The target was SH3 domain-binding glutamic acid-rich-like protein 3 from Otophysi, or possibly one domain of it.

Target sequence: MPIIIYMSSASGSKEIKKQQEAIFRFLDAKHIRYYAKDITLHSFLKAEMREKVGNPSALPPQVFNGSQYCGDYEAFSDAMERRMPLSFFKMDS

Starting minibinder: SSSEKSDEAIVAYLEAMIEALEEFIATALKDYSEEELEAGRRIAQRFIRRYEGGNDSRVRRKFRRLKRLYRRFDRLYRRRRRRRRRRRRRRHQ

This is the structural model for those sequences.
């Protein structure tokens, strides 16, 4: 099941950039393959992200494992603090 | 009230897809690769399938606009593909 991350490469928000970097650094360090969908370059991807999350105001980063929604940065950060990051990615079964 | 909130969200999802299609059409597809256009096409088709037949008047109005824009986009996209196929065939003589 592929890890898919909706992200923005041209976000004006330093917070969003830092959040995205934290998730990517974790996946890279664990050698977990993922695919990025850049909503800044393809506005139809922003429409898709918001509809799939079920929140018309959703902002990147948003993380999926296949069709299963994993969560946003807050959920990732919470899982990291609990030392259960693979549970966030739906990968610990 | 929860039905009204759901319809508000649907209107927002449709508006975002309308904007994405308007971006494609505004440039006559010139700024986009075939892969980008095909991805946008598949996502737009999924939105049409998912939201067809809604009962809310606001949703119905946005859905009709989405379909009109999709038809314009699809016409431009198919014309572009025919042109590119003819150029490729002329190079493979």
């Amino acid at each position: 099941m592929p890890i898919i991350i909706y992200m923005s490469s041209a976000s004006g928000s330093k917070e969003i950039k830092k959040q995205q970097e934290a998730i990517f650094r974790f996946l890279d360090a664990k050698h977990i393959r993922y695919y990025a969908k850049d909503i800044t370059l393809h506005s139809f991807l922003k429409a898709e992200m918001r509809e799939k999350v079920g929140n018309p105001s959703a902002l990147p980063p948003q993380v999926f494992n296949g069709s299963q929604y994993c969560g946003d940065y807050e959920a990732f950060s919470d899982a990291m603090e609990r030392r259960m990051p693979l549970s966030f990615f739906k990968m610990d079964s | 009230s929860s039905s009204e909130k759901s319809d508000e969200a649907i209107v927002a999802y449709l508006e975002a897809m309308i904007e994405a299609l308007e971006e494609f059409i505004a440039t006559a597809l010139k700024d986009y690769s075939e892969e980008e256009l095909e991805a946008g096409r598949r996502i737009a088709q999924r939105f049409i399938r998912r939201y067809e037949g809604g009962n809310d008047s606001r949703v119905r109005r946005k859905f009709r606009r989405l379909k009109r824009l999709y038809r314009r986009f699809d016409r431009l996209y198919r014309r572009r593909r025919r042109r590119r196929r003819r150029r490729r065939r002329r190079r493979h003589q």

Every structure and binding effect described here was computed by a predictive model, not measured.

## Step 1: position 39

With A39->E in the binder's second helix, computed binding went up. The alanine had rested against target F44, whereas the longer glutamate reached target H42 and L45 and hydrogen-bonded to the histidine. Binder E36 gave up its own hydrogen bond to H42, and binder L21 came into contact with F44. The extra reach probably helped, and this variant became the working design.

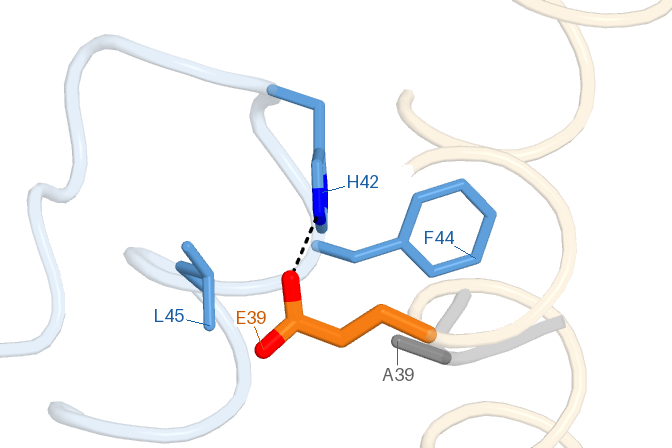
A39->E beside target H42, F44 and L45, with the old side chain in gray, the new one in orange and target residues in blue. Throughout, dashed lines are the polar contacts of just the one model drawn; some don't hold up in repeat predictions, and the text doesn't count them.

## Step 2: positions 13 and 24

Y13->N/F24->L was predicted to bind much more weakly and was dropped. Binder Y13 had lain across target R50, E51, G54 and P56, hydrogen-bonding to the backbone of G54 and N55. Asparagine reached only E51. Leucine at 24 merely grazed target F44, which the phenylalanine had pressed against, and binder E39 lost its hold on target H42. Shrinking two aromatics likely removed too much contact surface, though their shares could not be separated.

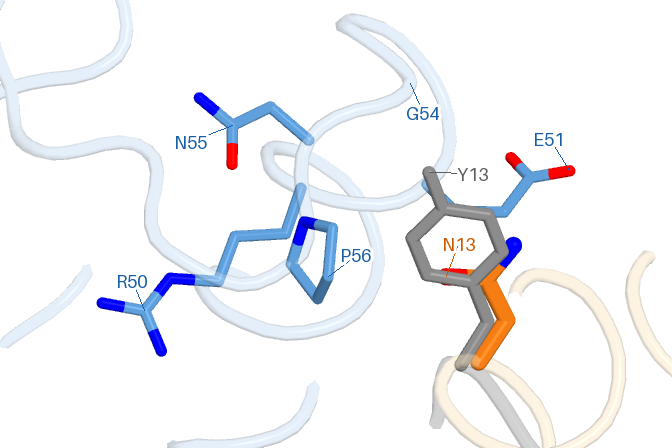
Y13->N with target R50, E51, G54, N55 and P56.

## Step 3: position 47

F47->S alone sent computed binding sharply down, so F47 stayed. Its ring, on the second helix, had sat against target E48 and E51, while serine hardly reached E51. Binder A12 and Y13 also lost contacts with target P56 and G54, respectively. The ring probably both covered the glutamates' nonpolar stems and helped seat the neighboring helix.

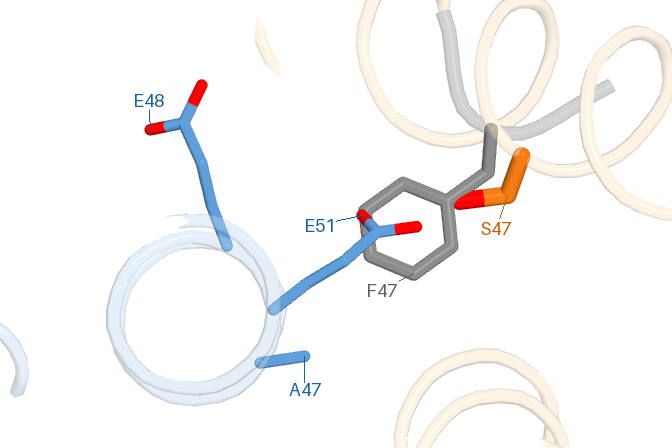
F47->S with target A47, E48 and E51.

## Step 4: positions 13, 17 and 47

Y13->Q/M17->F/F47->R was predicted to bind far more weakly, and no reliable bound arrangement emerged. Flexible polar side chains replaced both aromatics flanking target E51, and a rigid ring replaced the methionine touching target F44. Arginine might seem suited to the target's glutamates, but it did not rescue this combination, which was discarded.

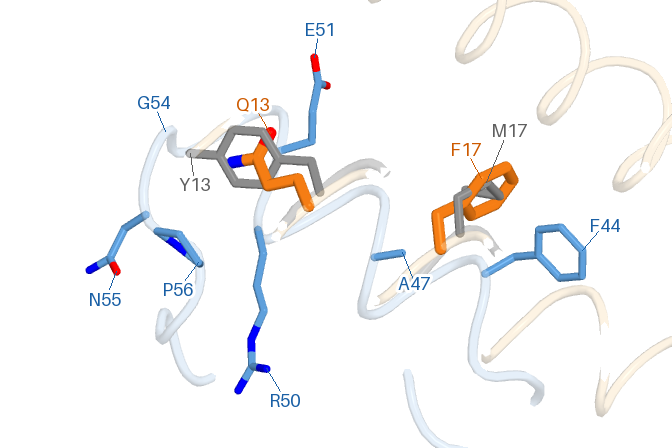
Y13->Q and M17->F, overlaid on the earlier design's pose, with target F44, A47 and the R50 to P56 region.

## Step 5: positions 13, 40 and 52

Computed binding fell steeply with Y13->N/G40->A/E52->R, and the working design was kept. Binder G40 had only brushed target H42 and F44, and loop residue E52 had no consistent partner. That made losing the tyrosine's broad contact the likeliest cause, although the predicted complex was too uncertain to check.

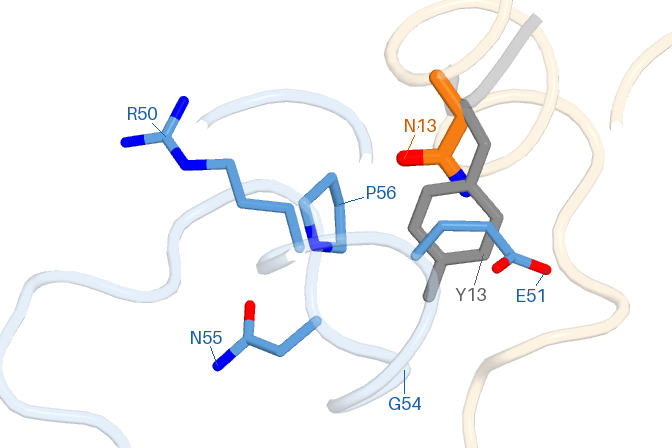
Y13->N near target R50, E51, G54, N55 and P56.

## Step 6: positions 20 and 39

A20->M/E39->N lowered computed binding greatly and was set aside, with no dependable placement on the target. Binder A20, on the first helix, had fitted against target S43 and F44, where methionine may have been too bulky. Asparagine at 39 also gave up the charge and length of the glutamate that had reached target H42 and L45.

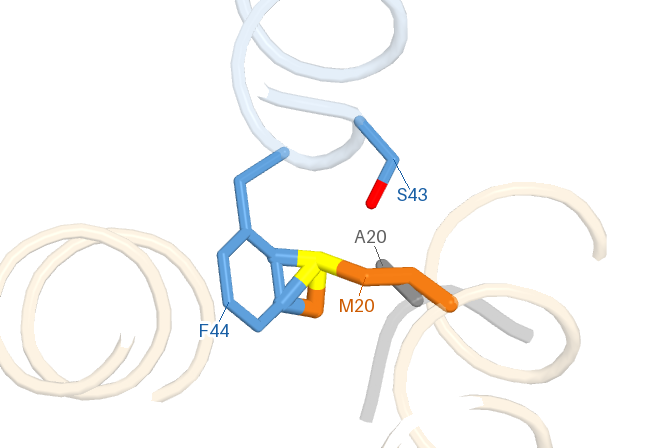
A20->M against target S43 and F44.

## Step 7: position 9

A9->V left computed binding about the same. Near the start of the first helix, alanine and valine alike only skimmed target P56, so the added methyl groups apparently found little to cover. Alanine was retained.

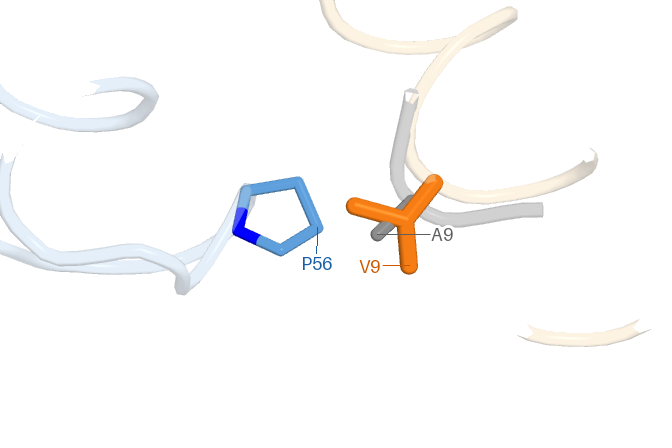
A9->V next to target P56.

## Step 8: positions 13 and 21

Y13->R/L21->R was predicted to bind much more weakly and yielded no trustworthy complex. The mutations put positive charges where binder Y13 had lain beside target R50 and binder L21 had touched target F44. Repulsion and lost nonpolar contact were both plausible, and neither mutation was kept.

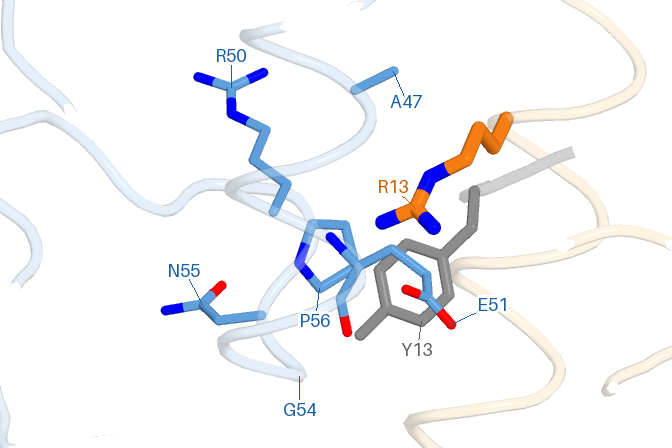
Y13->R, overlaid on the earlier design's pose, with target A47, R50, E51, G54, N55 and P56.

## Step 9: positions 16, 20 and 43

With A16->R/A20->E/I43->E, computed binding went far down and the model could not place the binder with confidence. Binder A16 had sat near target A47, A20 against target S43 and F44, and I43 against target F44 and E48. Charges in this nonpolar core would probably be costly to bury, and E43 could have repelled E48. The variant was rejected.

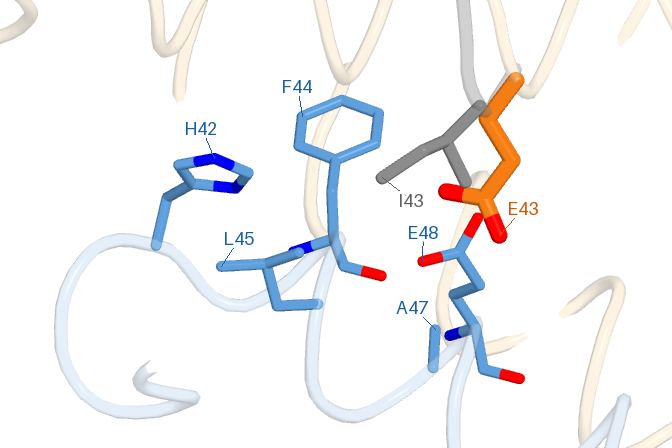
I43->E, overlaid on the earlier design's pose, with target H42, F44, L45, A47 and E48.

## Step 10: positions 13, 20 and 23

Y13->E/A20->V/E23->M also brought a large drop in computed binding and was not carried forward. It swapped the ring beside target E51 for a like charge, enlarged the snug alanine, and removed the carboxylate with which binder E23 had hydrogen-bonded to target S43. Without a credible bound structure, no single cause stood out.

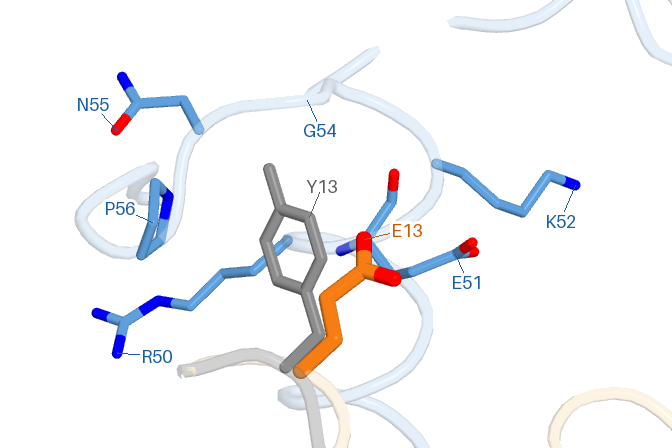
Y13->E, overlaid on the earlier design's pose, with target R50, E51, K52, G54, N55 and P56.

## Step 11: positions 13 and 40

Computed binding was essentially unchanged by Y13->F/G40->A. Phenylalanine lost the tyrosine's backbone hydrogen bonds but still covered target R50, E51, G54 and P56, along with N55. Binder A40 met target F44, and binder E39 traded target H42 for F44 and a salt bridge to K37. This suggested that the ring at 13 mattered more than its hydroxyl, though the other shifts could have masked a cost. The working design stayed as it was.

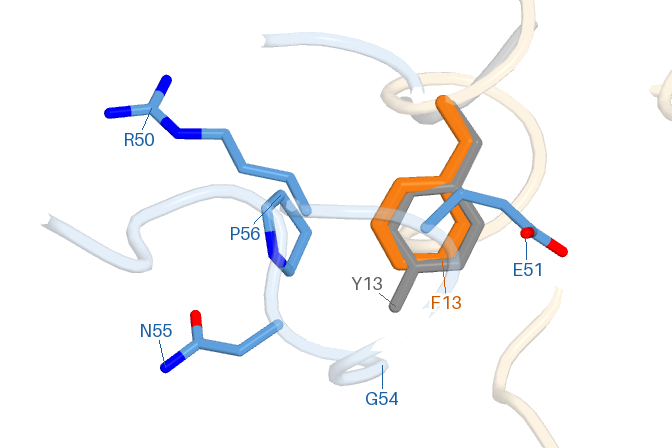
Y13->F with target R50, E51, G54, N55 and P56.

## Step 12: positions 20, 47 and 51

A20->G/F47->I/Y51->H was predicted to bind far more weakly, with no well-defined complex, and was abandoned. Glycine removed the methyl facing target S43 and F44 and may have loosened the helix. The other mutations replaced binder F47 and Y51, which had both leaned on target E51, the tyrosine also hydrogen-bonding to it.

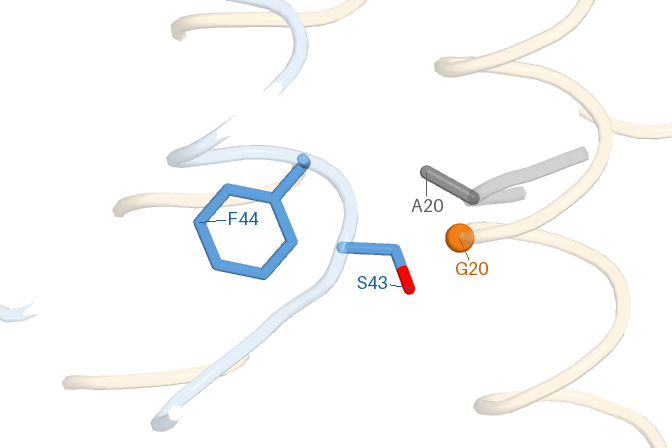
A20->G beside target S43 and F44.

## Step 13: positions 23, 46 and 50

E23->R/R46->F/R50->L cut computed binding heavily, leaving the binder's position unresolved. Binder R46 and R50 had formed salt bridges with target E48 and E51, which nonpolar side chains cannot do. The charge at 23, the hydrogen-bond partner of target S43, was also reversed. Losing these polar pairings was a likely explanation, and the original residues remained.

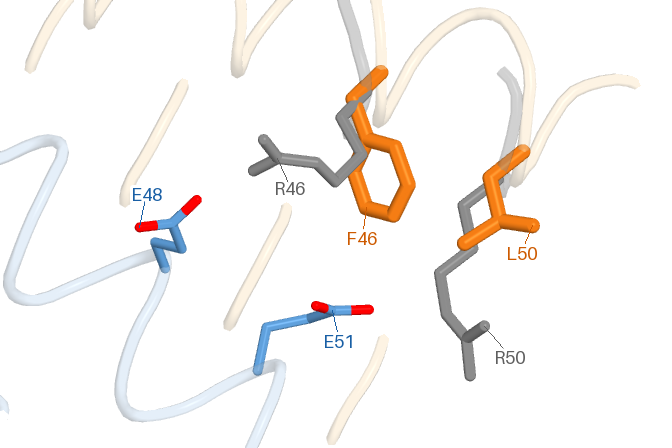
R46->F and R50->L, overlaid on the earlier design's pose, with target E48 and E51.

## Step 14: positions 36 and 72

E36->L/R72->Q was predicted to bind more tightly. Binder E36 had touched target H42, whereas leucine settled against target L41 and F44, plausibly extending the hydrophobic patch. Binder E23 picked up contact with H42, and binder E39 moved from H42 to F44 and a salt bridge with target K37. Position 72, on the third helix, had no lasting target contact either way, so leucine was the more likely contributor, though it was not tested alone. Both mutations entered the working design.

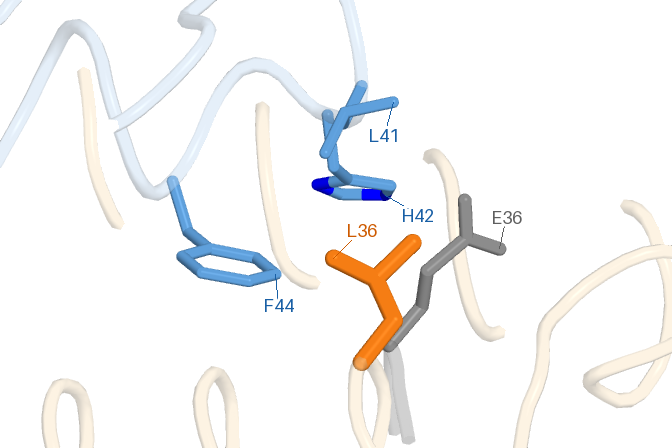
E36->L with target L41, H42 and F44.

## Step 15: positions 13, 43 and 50

Y13->F/I43->V/R50->K raised computed binding, and all three mutations were adopted. Binder F13 spanned target R50, E51, G54, N55 and P56 without hydrogen bonds, and V43 kept the isoleucine's contacts with target F44 and E48. Binder K50 preserved the salt bridge to target E51 and also lay against it, while binder R46 lost a bridge to that glutamate. These modest shifts did not clearly explain the gain.

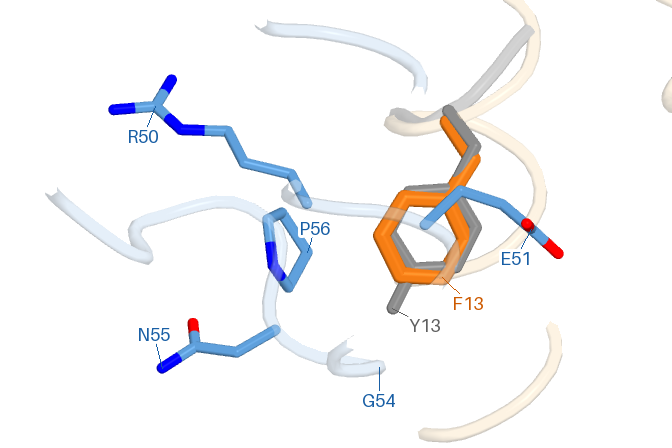
Y13->F alongside target R50, E51, G54, N55 and P56.

## Step 16: position 9

A9->F made no appreciable difference to computed binding. The ring touched target P56, as the alanine had in this working design, and found no new partner. As with valine, extra bulk at this edge seemed to add little, so A9 stayed.

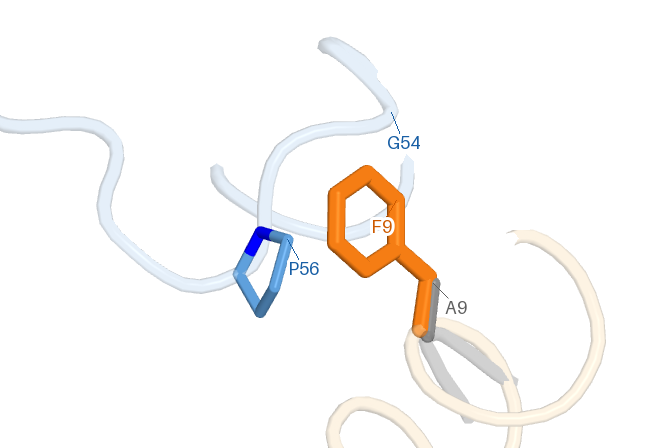
A9->F near target G54 and P56.

## Step 17: positions 13 and 20

F13->L/A20->Y was predicted to bind much more weakly and gave no convincing complex, so it was discarded. Leucine lacked the flat face that had covered the target's R50 to P56 region, and tyrosine may have crowded target S43 and F44. Either could have been responsible.

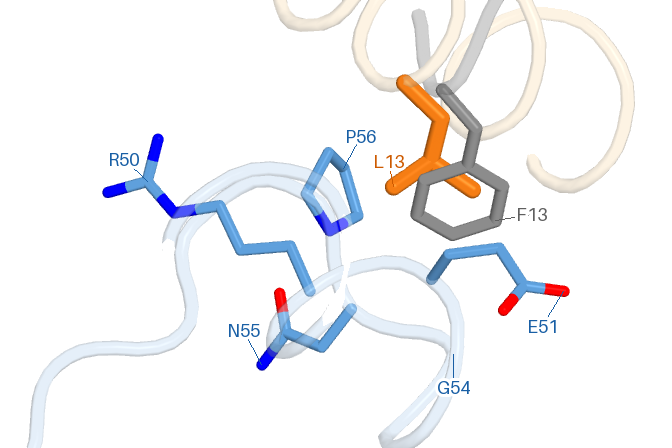
F13->L with target R50, E51, G54, N55 and P56.

## What the predictions favor

The best design came from step 15 and carried Y13->F/E36->L/A39->E/I43->V/R50->K/R72->Q. It was predicted to bind far more tightly than the start, with a confidently modelled interface.

Final sequence: SSSEKSDEAIVAFLEAMIEALEEFIATALKDYSEELLEEGRRVAQRFIRKYEGGNDSRVRRKFRRLKRLYRQFDRLYRRRRRRRRRRRRRRHQ

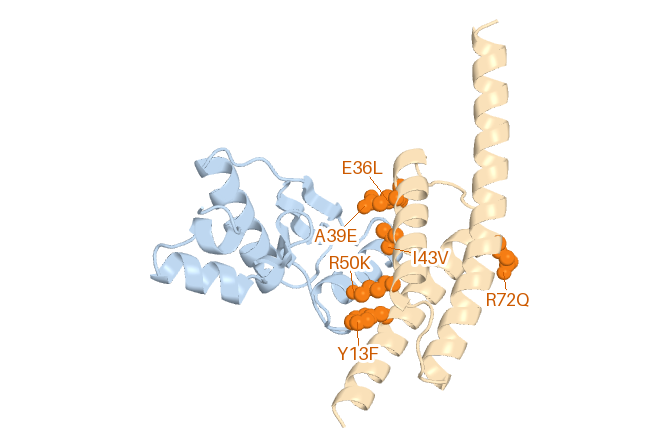
The final complex, with the target in pale blue, the binder in pale orange and side chains that differ from the start as orange spheres.

The predictions favored a largely nonpolar cradle around target F44, formed by binder M17, A20, F24, L36 and V43. They also favored an aromatic at binder 13 over the target's R50 to P56 region, with the hydroxyl optional, and phenylalanine at binder 47 against target E48 and E51.

Around that core, the preferred design paired binder R46 with target E48, binder K50 and Y51 with target E51, and binder E23 with target S43. Glutamate outperformed alanine at binder 39 and ended up bridging to target K37, despite sitting near the like-charged E48. Binder position 9 accepted small and large nonpolar residues alike.

The changes to avoid were nonaromatic residues at binder 13 or 47, anything but alanine at 20, charges in the core, and nonpolar replacements at 46 and 50. Of these, only F47->S was tested alone, so the other warnings rest on combined mutations.